Nanobody design against a RelE/ParE family toxin

The target is a type II toxin-antitoxin system RelE/ParE family toxin from Betaproteobacteria.

Target sequence: MCAIGVHSQGMALFHFIETSIFTAQVKELLTDDEYRELQRRLIDNPETGDLMEGTGGARKVRHGARGKGKSGGVRAIYYYAKQDGQIFMLVIYPKSEQDNLSKAQRNALKSIIKELDDGS

Starting nanobody, numbered sequentially along the chain: QVQLVESGGGLVQPGGSLRLSCAASGFPFLSYLMIWVRQAPGKGPEWIAYILLDVPIIRDDSTKGRFTISRDNAKNTLYLQMTSLKPEDTALYYCARDKLFGGEIDYRGPGTQVTVSS

Co-folded model of the target and the binder:
Amino acid sequence: MCAIGVHSQGMALFHFIETSIFTAQVKELLTDDEYRELQRRLIDNPETGDLMEGTGGARKVRHGARGKGKSGGVRAIYYYAKQDGQIFMLVIYPKSEQDNLSKAQRNALKSIIKELDDGS
Amino acid sequence: QVQLVESGGGLVQPGGSLRLSCAASGFPFLSYLMIWVRQAPGKGPEWIAYILLDVPIIRDDSTKGRFTISRDNAKNTLYLQMTSLKPEDTALYYCARDKLFGGEIDYRGPGTQVTVSS
């Protein structure tokens, strides 16, 4: 299932497009308000996440999450297709589960992003 | 030329364990959303678990905590580790490749039968 939101900032419109796995995980990891806040952060600055080297433009952003004390946060991997105003939300996971993606994973992200650019 | 071939099914007693394998070829395996699906006789398919970029999700509540999805990049192989098996887990299990957005299967394997019986 792919969820698309249209948001306005000045004269720009952003479309959020989610993978099926992201949609399932975000429901488990964030409240609706927390996810809206993540979306607002990305609308304010789509390049706020750290650029992931070797992926052709994927970014990783940290975000607060409900739960365990003050630091039970998550990491979300996304791609900002600047030419089209699209923000592709690819995966989201708790901070404790994964630190850095391997070179093979980064190459796989590069392939995904190439398909998104070619298919847009 | 896309191929998905499952193995590891069989007859097992309640409470037992099995590890299913899905050998993938003909596509860049790590960059696709991979799924385990099961179908029991006379029932519709059930989506059990998803994995993308080694980030797993167990979707089905009845298998949560008992089944684990994983992959081995060196072998292009998807796994489903099943524990504490119950008679209601009896089904044909197959792996599938999902279109990344929209939740559609574009390729599946022939499946491997799992039978949980005394």

All structures and outcomes described here are computed predictions, and no binding has been measured.

The first candidate makes the binder changes Leu33→Tyr in CDR1, Ile57→Trp in CDR2 and Gly102→Phe in CDR3. It ranks about level with the starting design, which is kept. Tyr33 extends leucine's contact with target Ile21 to Thr19 and Ser20, adding hydrogen bonds. Trp57 retains target Ile21 and Gln25, reaches Ala24 and hydrogen-bonds to Glu28, while Phe102 meets target Ile17 where glycine only skimmed the surface. Extra contacts alone do not guarantee a better prediction.

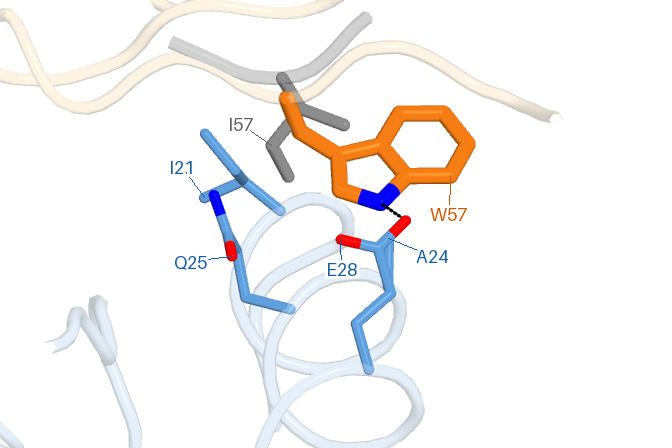
Ile57→Trp beside target Ile21, Ala24, Gln25 and Glu28, with the old side chain gray, the new one orange and the target residues blue. The close-ups each come from a single predicted structure, whose polar contacts are dashed; the text counts only contacts that most of the models share.

The next candidate combines Tyr50→Met, Val55→Ile and Pro56→Phe, all in CDR2. It is predicted to strengthen binding greatly and becomes the best design so far. Met50 settles against target Ser20 and Ile21, which tyrosine only brushed, and Ile55 trades target Tyr93 for Gln98 and Gln105. Proline made little contact, whereas Phe56 lies against target Ile77, Val91, Tyr93 and Leu101. Covering that hydrophobic patch plausibly helps, though this comparison cannot divide the credit.

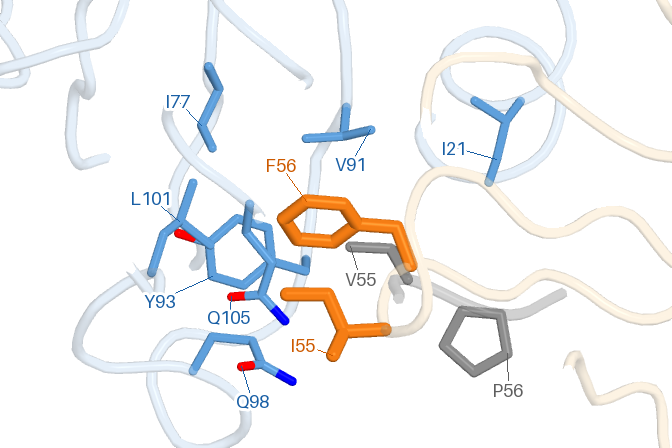
Pro56→Phe and Val55→Ile, with target Ile77, Val91, Tyr93, Gln98, Leu101 and Gln105.

With Leu30→His and Leu33→Tyr in CDR1 and Leu53→Ser in CDR2, the design ranks far lower. Leu30 had rested on target Ala108 and Leu33 on target Ile21, while Leu53 grazed the target helix around Leu109. The candidate cannot be placed reliably, so its contacts are unknown. Putting more polar groups against these nonpolar surfaces may be the cost, and the leucines stay.

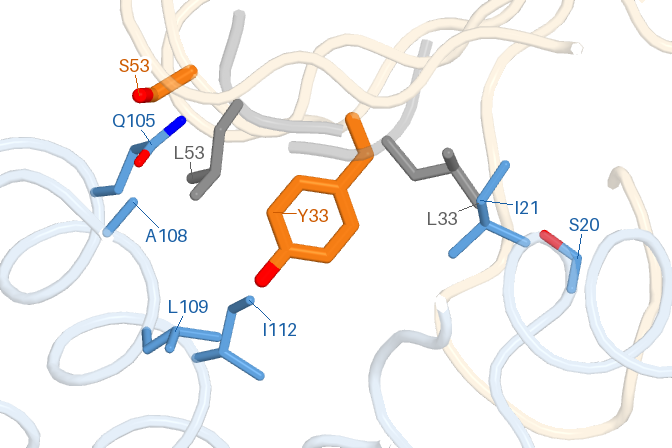
Leu33→Tyr and Leu53→Ser, with target Ser20, Ile21, Gln105, Ala108, Leu109 and Ile112.

Asp54→Glu in CDR2, together with Leu100→Asp and Gly103→Leu in CDR3, is predicted to weaken binding sharply and is discarded. In the best design so far, Asp54 hydrogen-bonds to target Gln105, Leu100 touches target Thr19 and Ile112, and Gly103 sits lightly by target Ser20. No dependable arrangement emerges for the candidate. A charge near Ile112, or bulk in place of glycine, could be responsible.

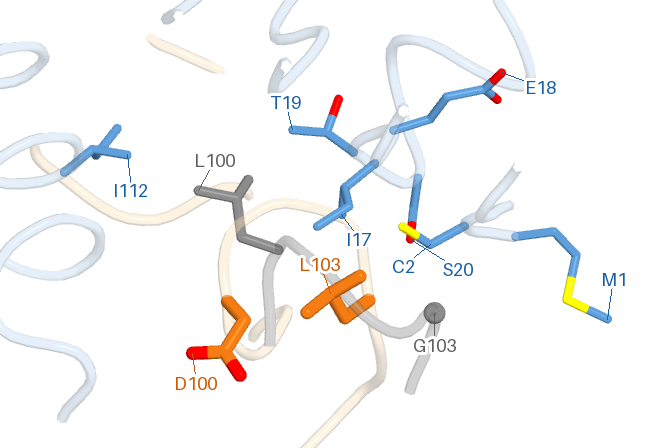
Leu100→Asp and Gly103→Leu laid onto the earlier design's pose, near target Thr19, Ser20 and Ile112.

Leu100→Thr alone, in CDR3, leaves the ranking essentially unchanged, so leucine remains. The smaller threonine only grazes target Glu18, Thr19 and Ser20, giving up leucine's packing and a backbone hydrogen bond with Ser20. Those contacts appear dispensable, which suggests that simply losing leucine does not explain the previous result.

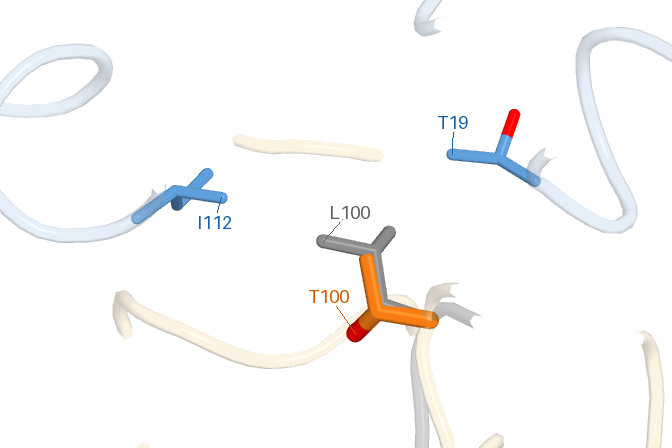
Leu100→Thr, with target Thr19 and Ile112.

Ile58→Gln in CDR2 makes no clear difference to predicted binding and is not adopted. Both side chains lie along the target helix at Ile21, Ala24 and Gln25, and glutamine replaces packing against target Glu28 with a hydrogen bond. A polar group must shed water to form such a bond, so the exchange may be roughly even.

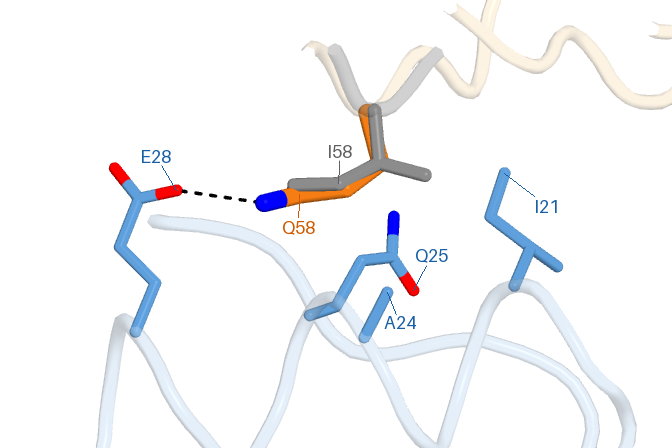
Ile58→Gln, with target Ile21, Ala24, Gln25 and Glu28.

Met50→Tyr restores a starting residue in CDR2, and the candidate ranks lower. Here either residue contacts target Ser20 and Ile21, so the contacts do not explain the difference. Slender, flexible methionine may fit this spot more comfortably than a rigid ring. Met50 stays, now supported by a change made on its own.

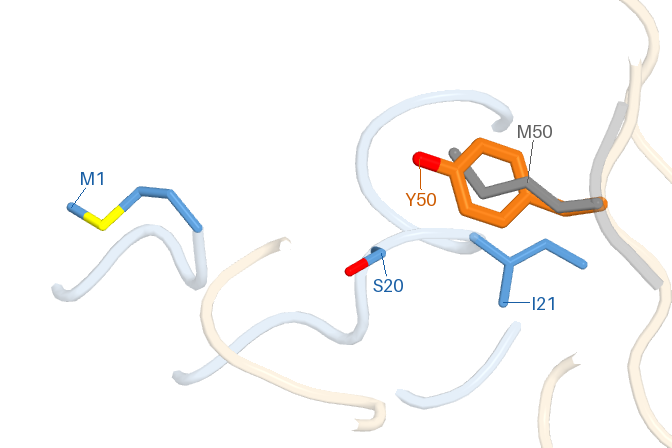
Met50→Tyr, with target Met1, Ser20 and Ile21.

Ile55→Pro, also in CDR2, is predicted to weaken binding greatly and is dropped. Proline scarcely reaches target Gln98 and Gln105, against which isoleucine sat. Its neighbor Asp54 loses the hydrogen bond to Gln105, binder Trp47 leaves target Ala24, and CDR1 shifts toward target Ser111. Proline restricts the backbone and lacks an amide hydrogen, so it may reshape the loop and disturb how the whole nanobody sits.

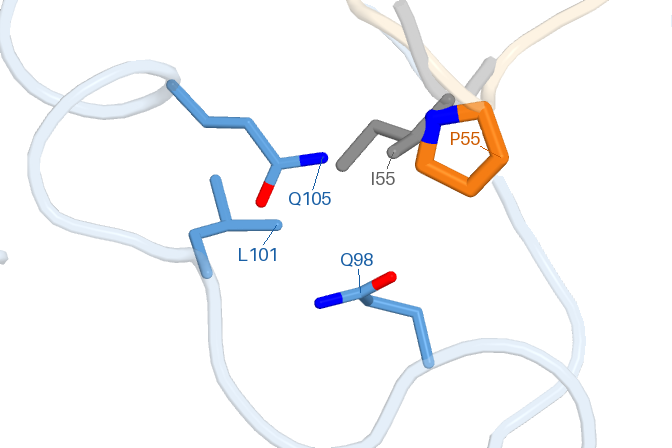
Ile55→Pro, with target Gln98, Leu101 and Gln105.

A candidate carrying Met34→Ile in CDR1, Ile57→Phe in CDR2 and Gly102→Ser in CDR3 ranks higher and becomes the best design so far. Isoleucine at 57 hardly met the target, but the phenylalanine ring spreads over its helix at Ile21, Ala24, Gln25 and Glu28. Neither Ile34 nor Ser102 makes lasting contact. The hydrogen bond to target Gln105 passes from binder Asp54 to the backbone of Leu53, and Ile55 now faces target Val91 and Tyr93. The ring is the most visible explanation, but its effect is not isolated.

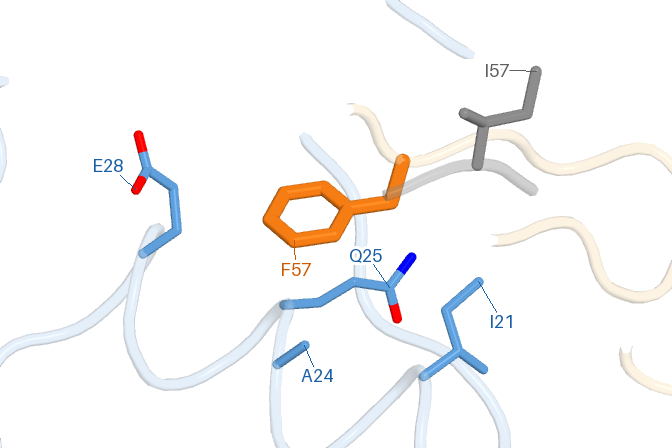
Ile57→Phe, with target Ile21, Ala24, Gln25 and Glu28.

Next come Ser31→Glu in CDR1 with Met50→Tyr and Phe57→Ile in CDR2. This candidate ranks far lower and is set aside. Glu31 keeps target Ala108 but exchanges Ile112 for a hydrogen bond to Ser111. Tyr50 adds target Ser20, Ile57 gives up target Ala24 and Glu28, and binder Trp47 also loses Ala24. Tyrosine has already proved unfavorable alone in the predictions, and thinner coverage of the helix may add to its cost.

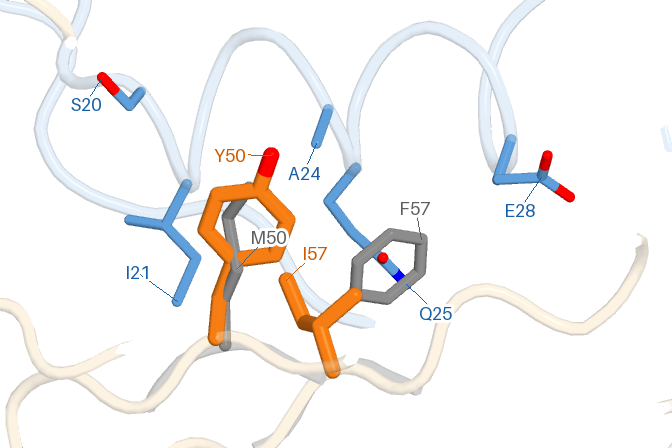
Phe57→Ile and Met50→Tyr, with target Ser20, Ile21, Ala24, Gln25 and Glu28.

Leu33→Thr in CDR1, with Met50→Leu and Ile55→Trp in CDR2, is predicted to weaken binding by a wide margin, and none is kept. Thr33 loses leucine's hold on target Ser20 and Ile21, while Leu50 swaps target Ala24 for Ser20. Trp55 extends beyond target Val91 and Tyr93 to Ile77 and Leu101, but binder Leu52 comes off Val91. The bulky ring may gain its contacts at its neighbors' expense, though the other changes could matter as much.

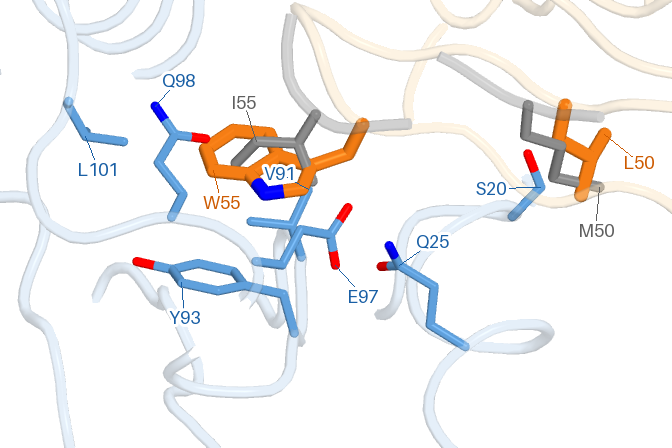
Ile55→Trp and Met50→Leu, with target Ser20, Val91, Tyr93 and Leu101.

The CDR2 changes Leu52→Phe, Ile55→Val and Phe57→Ile rank about even with the best design so far, which stands. Phe52 adds target Ile112 to leucine's contacts with Ile21 and Val91. Val55 moves from target Val91 and Tyr93 to Gln98, and Ile57 retains only a glancing touch on target Ile21. A gain at 52 may offset the losses, or those lost contacts may count for little.

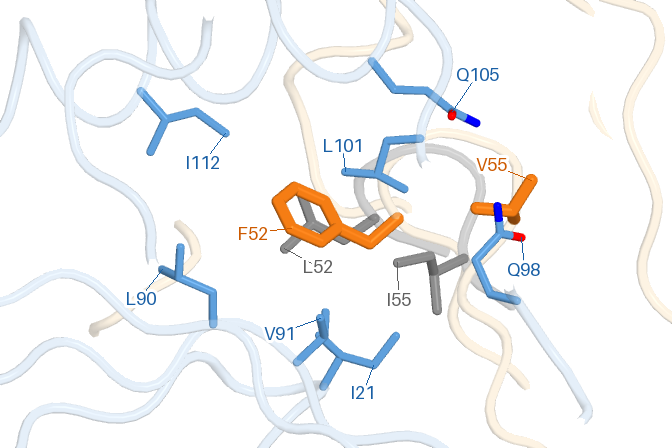
Leu52→Phe and Ile55→Val, with target Ile21, Val91, Gln98 and Ile112.

Asp98→Glu in CDR3 is predicted to strengthen binding, giving a new best design so far. Both acids hydrogen-bond to target Ser20, but glutamate is one methylene longer. Binder Leu30 gains contact with target Gln105, Met50 with target Ser20 and Leu53 with target Val91, although Leu100 loses its backbone bond to Ser20. The extra reach may preserve the acid's hydrogen bond while letting the other loops settle more closely.

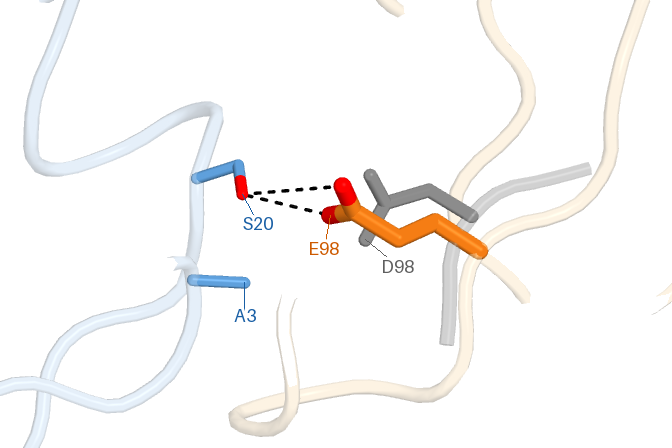
Asp98→Glu, with target Ala3 and Ser20.

Combining Ile51→Tyr and Phe57→Ile in CDR2 with Ser102→Leu in CDR3 leaves predicted binding much the same, and the changes are not carried forward. Position 51 only skims target Ile21 with either residue, and Leu102 just brushes target Met1 and Cys2. This time Ile57 reaches the same helix residues as phenylalanine, suggesting that an aromatic ring is not essential there.

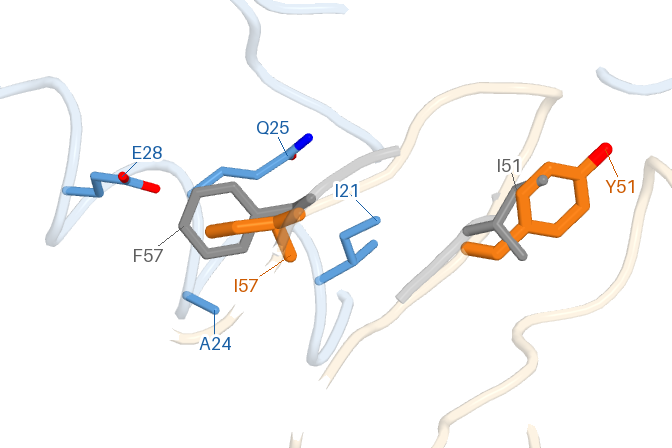
Phe57→Ile and Ile51→Tyr, with target Ile21, Ala24, Gln25 and Glu28.

Phe57→His in CDR2, with Glu98→His and Phe101→Met in CDR3, ranks lower and is not retained. His57 keeps the helix contacts and adds a hydrogen bond to the backbone of target Ala24. His98, however, loses the bond to target Ser20. Met101 still meets target Thr19, Phe88 and Leu116, but no longer covers the strand residues Ile17, Glu18 and Leu90. Either CDR3 loss could account for the decline.

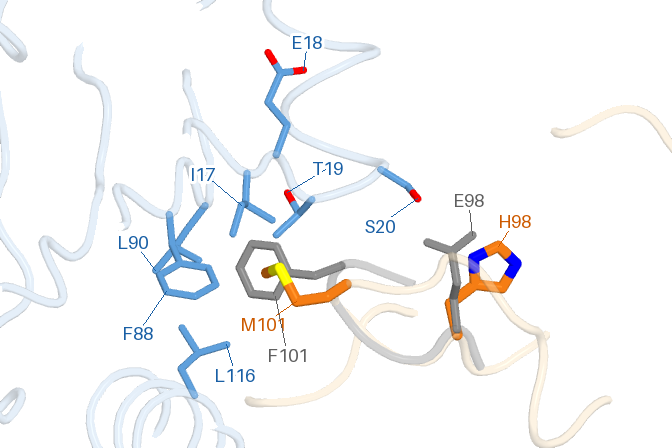
Phe101→Met and Glu98→His, with target Ile17, Glu18, Thr19, Ser20, Phe88, Leu90 and Leu116.

Ser31→Leu in CDR1 joins Met50→Tyr and Phe57→Ile in CDR2, and the candidate ranks far lower and is discarded. Leu31 trades target Ala108 for Ser111, Tyr50 keeps methionine's contacts, and Ile57 loses target Ala24 and Glu28. Binder Leu30 also leaves target Ala104 and Gln105, and Trp47 leaves target Ala24. The same CDR2 pair fared similarly alongside Glu31, so the cause could be that pair, a larger residue at 31, or both.

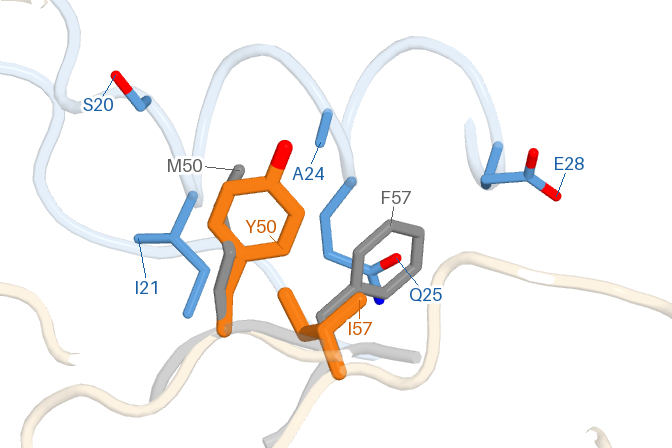
Phe57→Ile and Met50→Tyr, beside target Ser20, Ile21, Ala24, Gln25 and Glu28.

The best design overall is the one completed by Asp98→Glu, which also carries Met34→Ile, Tyr50→Met, Val55→Ile, Pro56→Phe, Ile57→Phe and Gly102→Ser. It ranks far higher than the start, and its interface is predicted with confidence.

Final sequence: QVQLVESGGGLVQPGGSLRLSCAASGFPFLSYLIIWVRQAPGKGPEWIAMILLDIFFIRDDSTKGRFTISRDNAKNTLYLQMTSLKPEDTALYYCAREKLFSGEIDYRGPGTQVTVSS

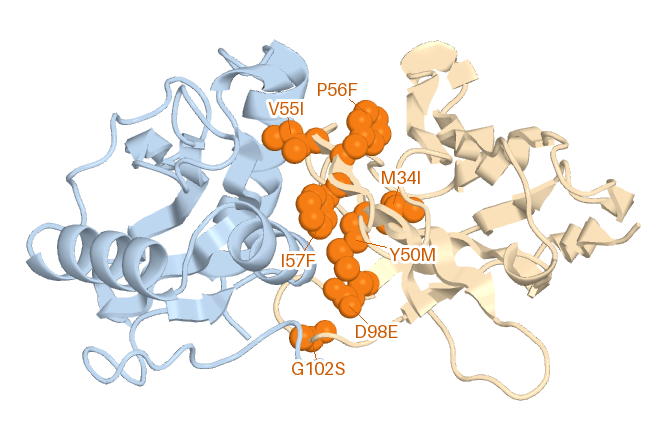
The whole final complex, with the target pale blue, the binder pale orange and the side chains that differ from the start as orange spheres.

Against this target, the predictions favor a largely hydrophobic binding face with a few well-placed hydrogen bonds. Binder Leu33, Met50, Leu52 and Phe57 gather around target Ile21, and Glu98 bonds to the adjacent Ser20. Binder Leu30, Ser31 and Leu53 line the target helix around Ala108, Ile55 covers target Val91 and Tyr93, and Phe101 spans the patch around target Ile17, Phe88 and Leu116.

The clearest predicted preferences in the binder are methionine over tyrosine at 50, glutamate over aspartate at 98, and isoleucine over proline at 55. Phenylalanines at 56 and 57 arrive in improved candidates, but Phe56 is not among the final contacts, and isoleucine can sometimes serve at 57. Position 58 tolerates glutamine and position 100 threonine. Grouped changes suggest, less firmly, keeping a small residue at 31, leucines at 30, 33 and 53 and an aromatic ring at 101, while avoiding tryptophan at 55 and aspartate at 100. Throughout, the predictions favor side chains that fit together across the loops over those that merely add contacts of their own.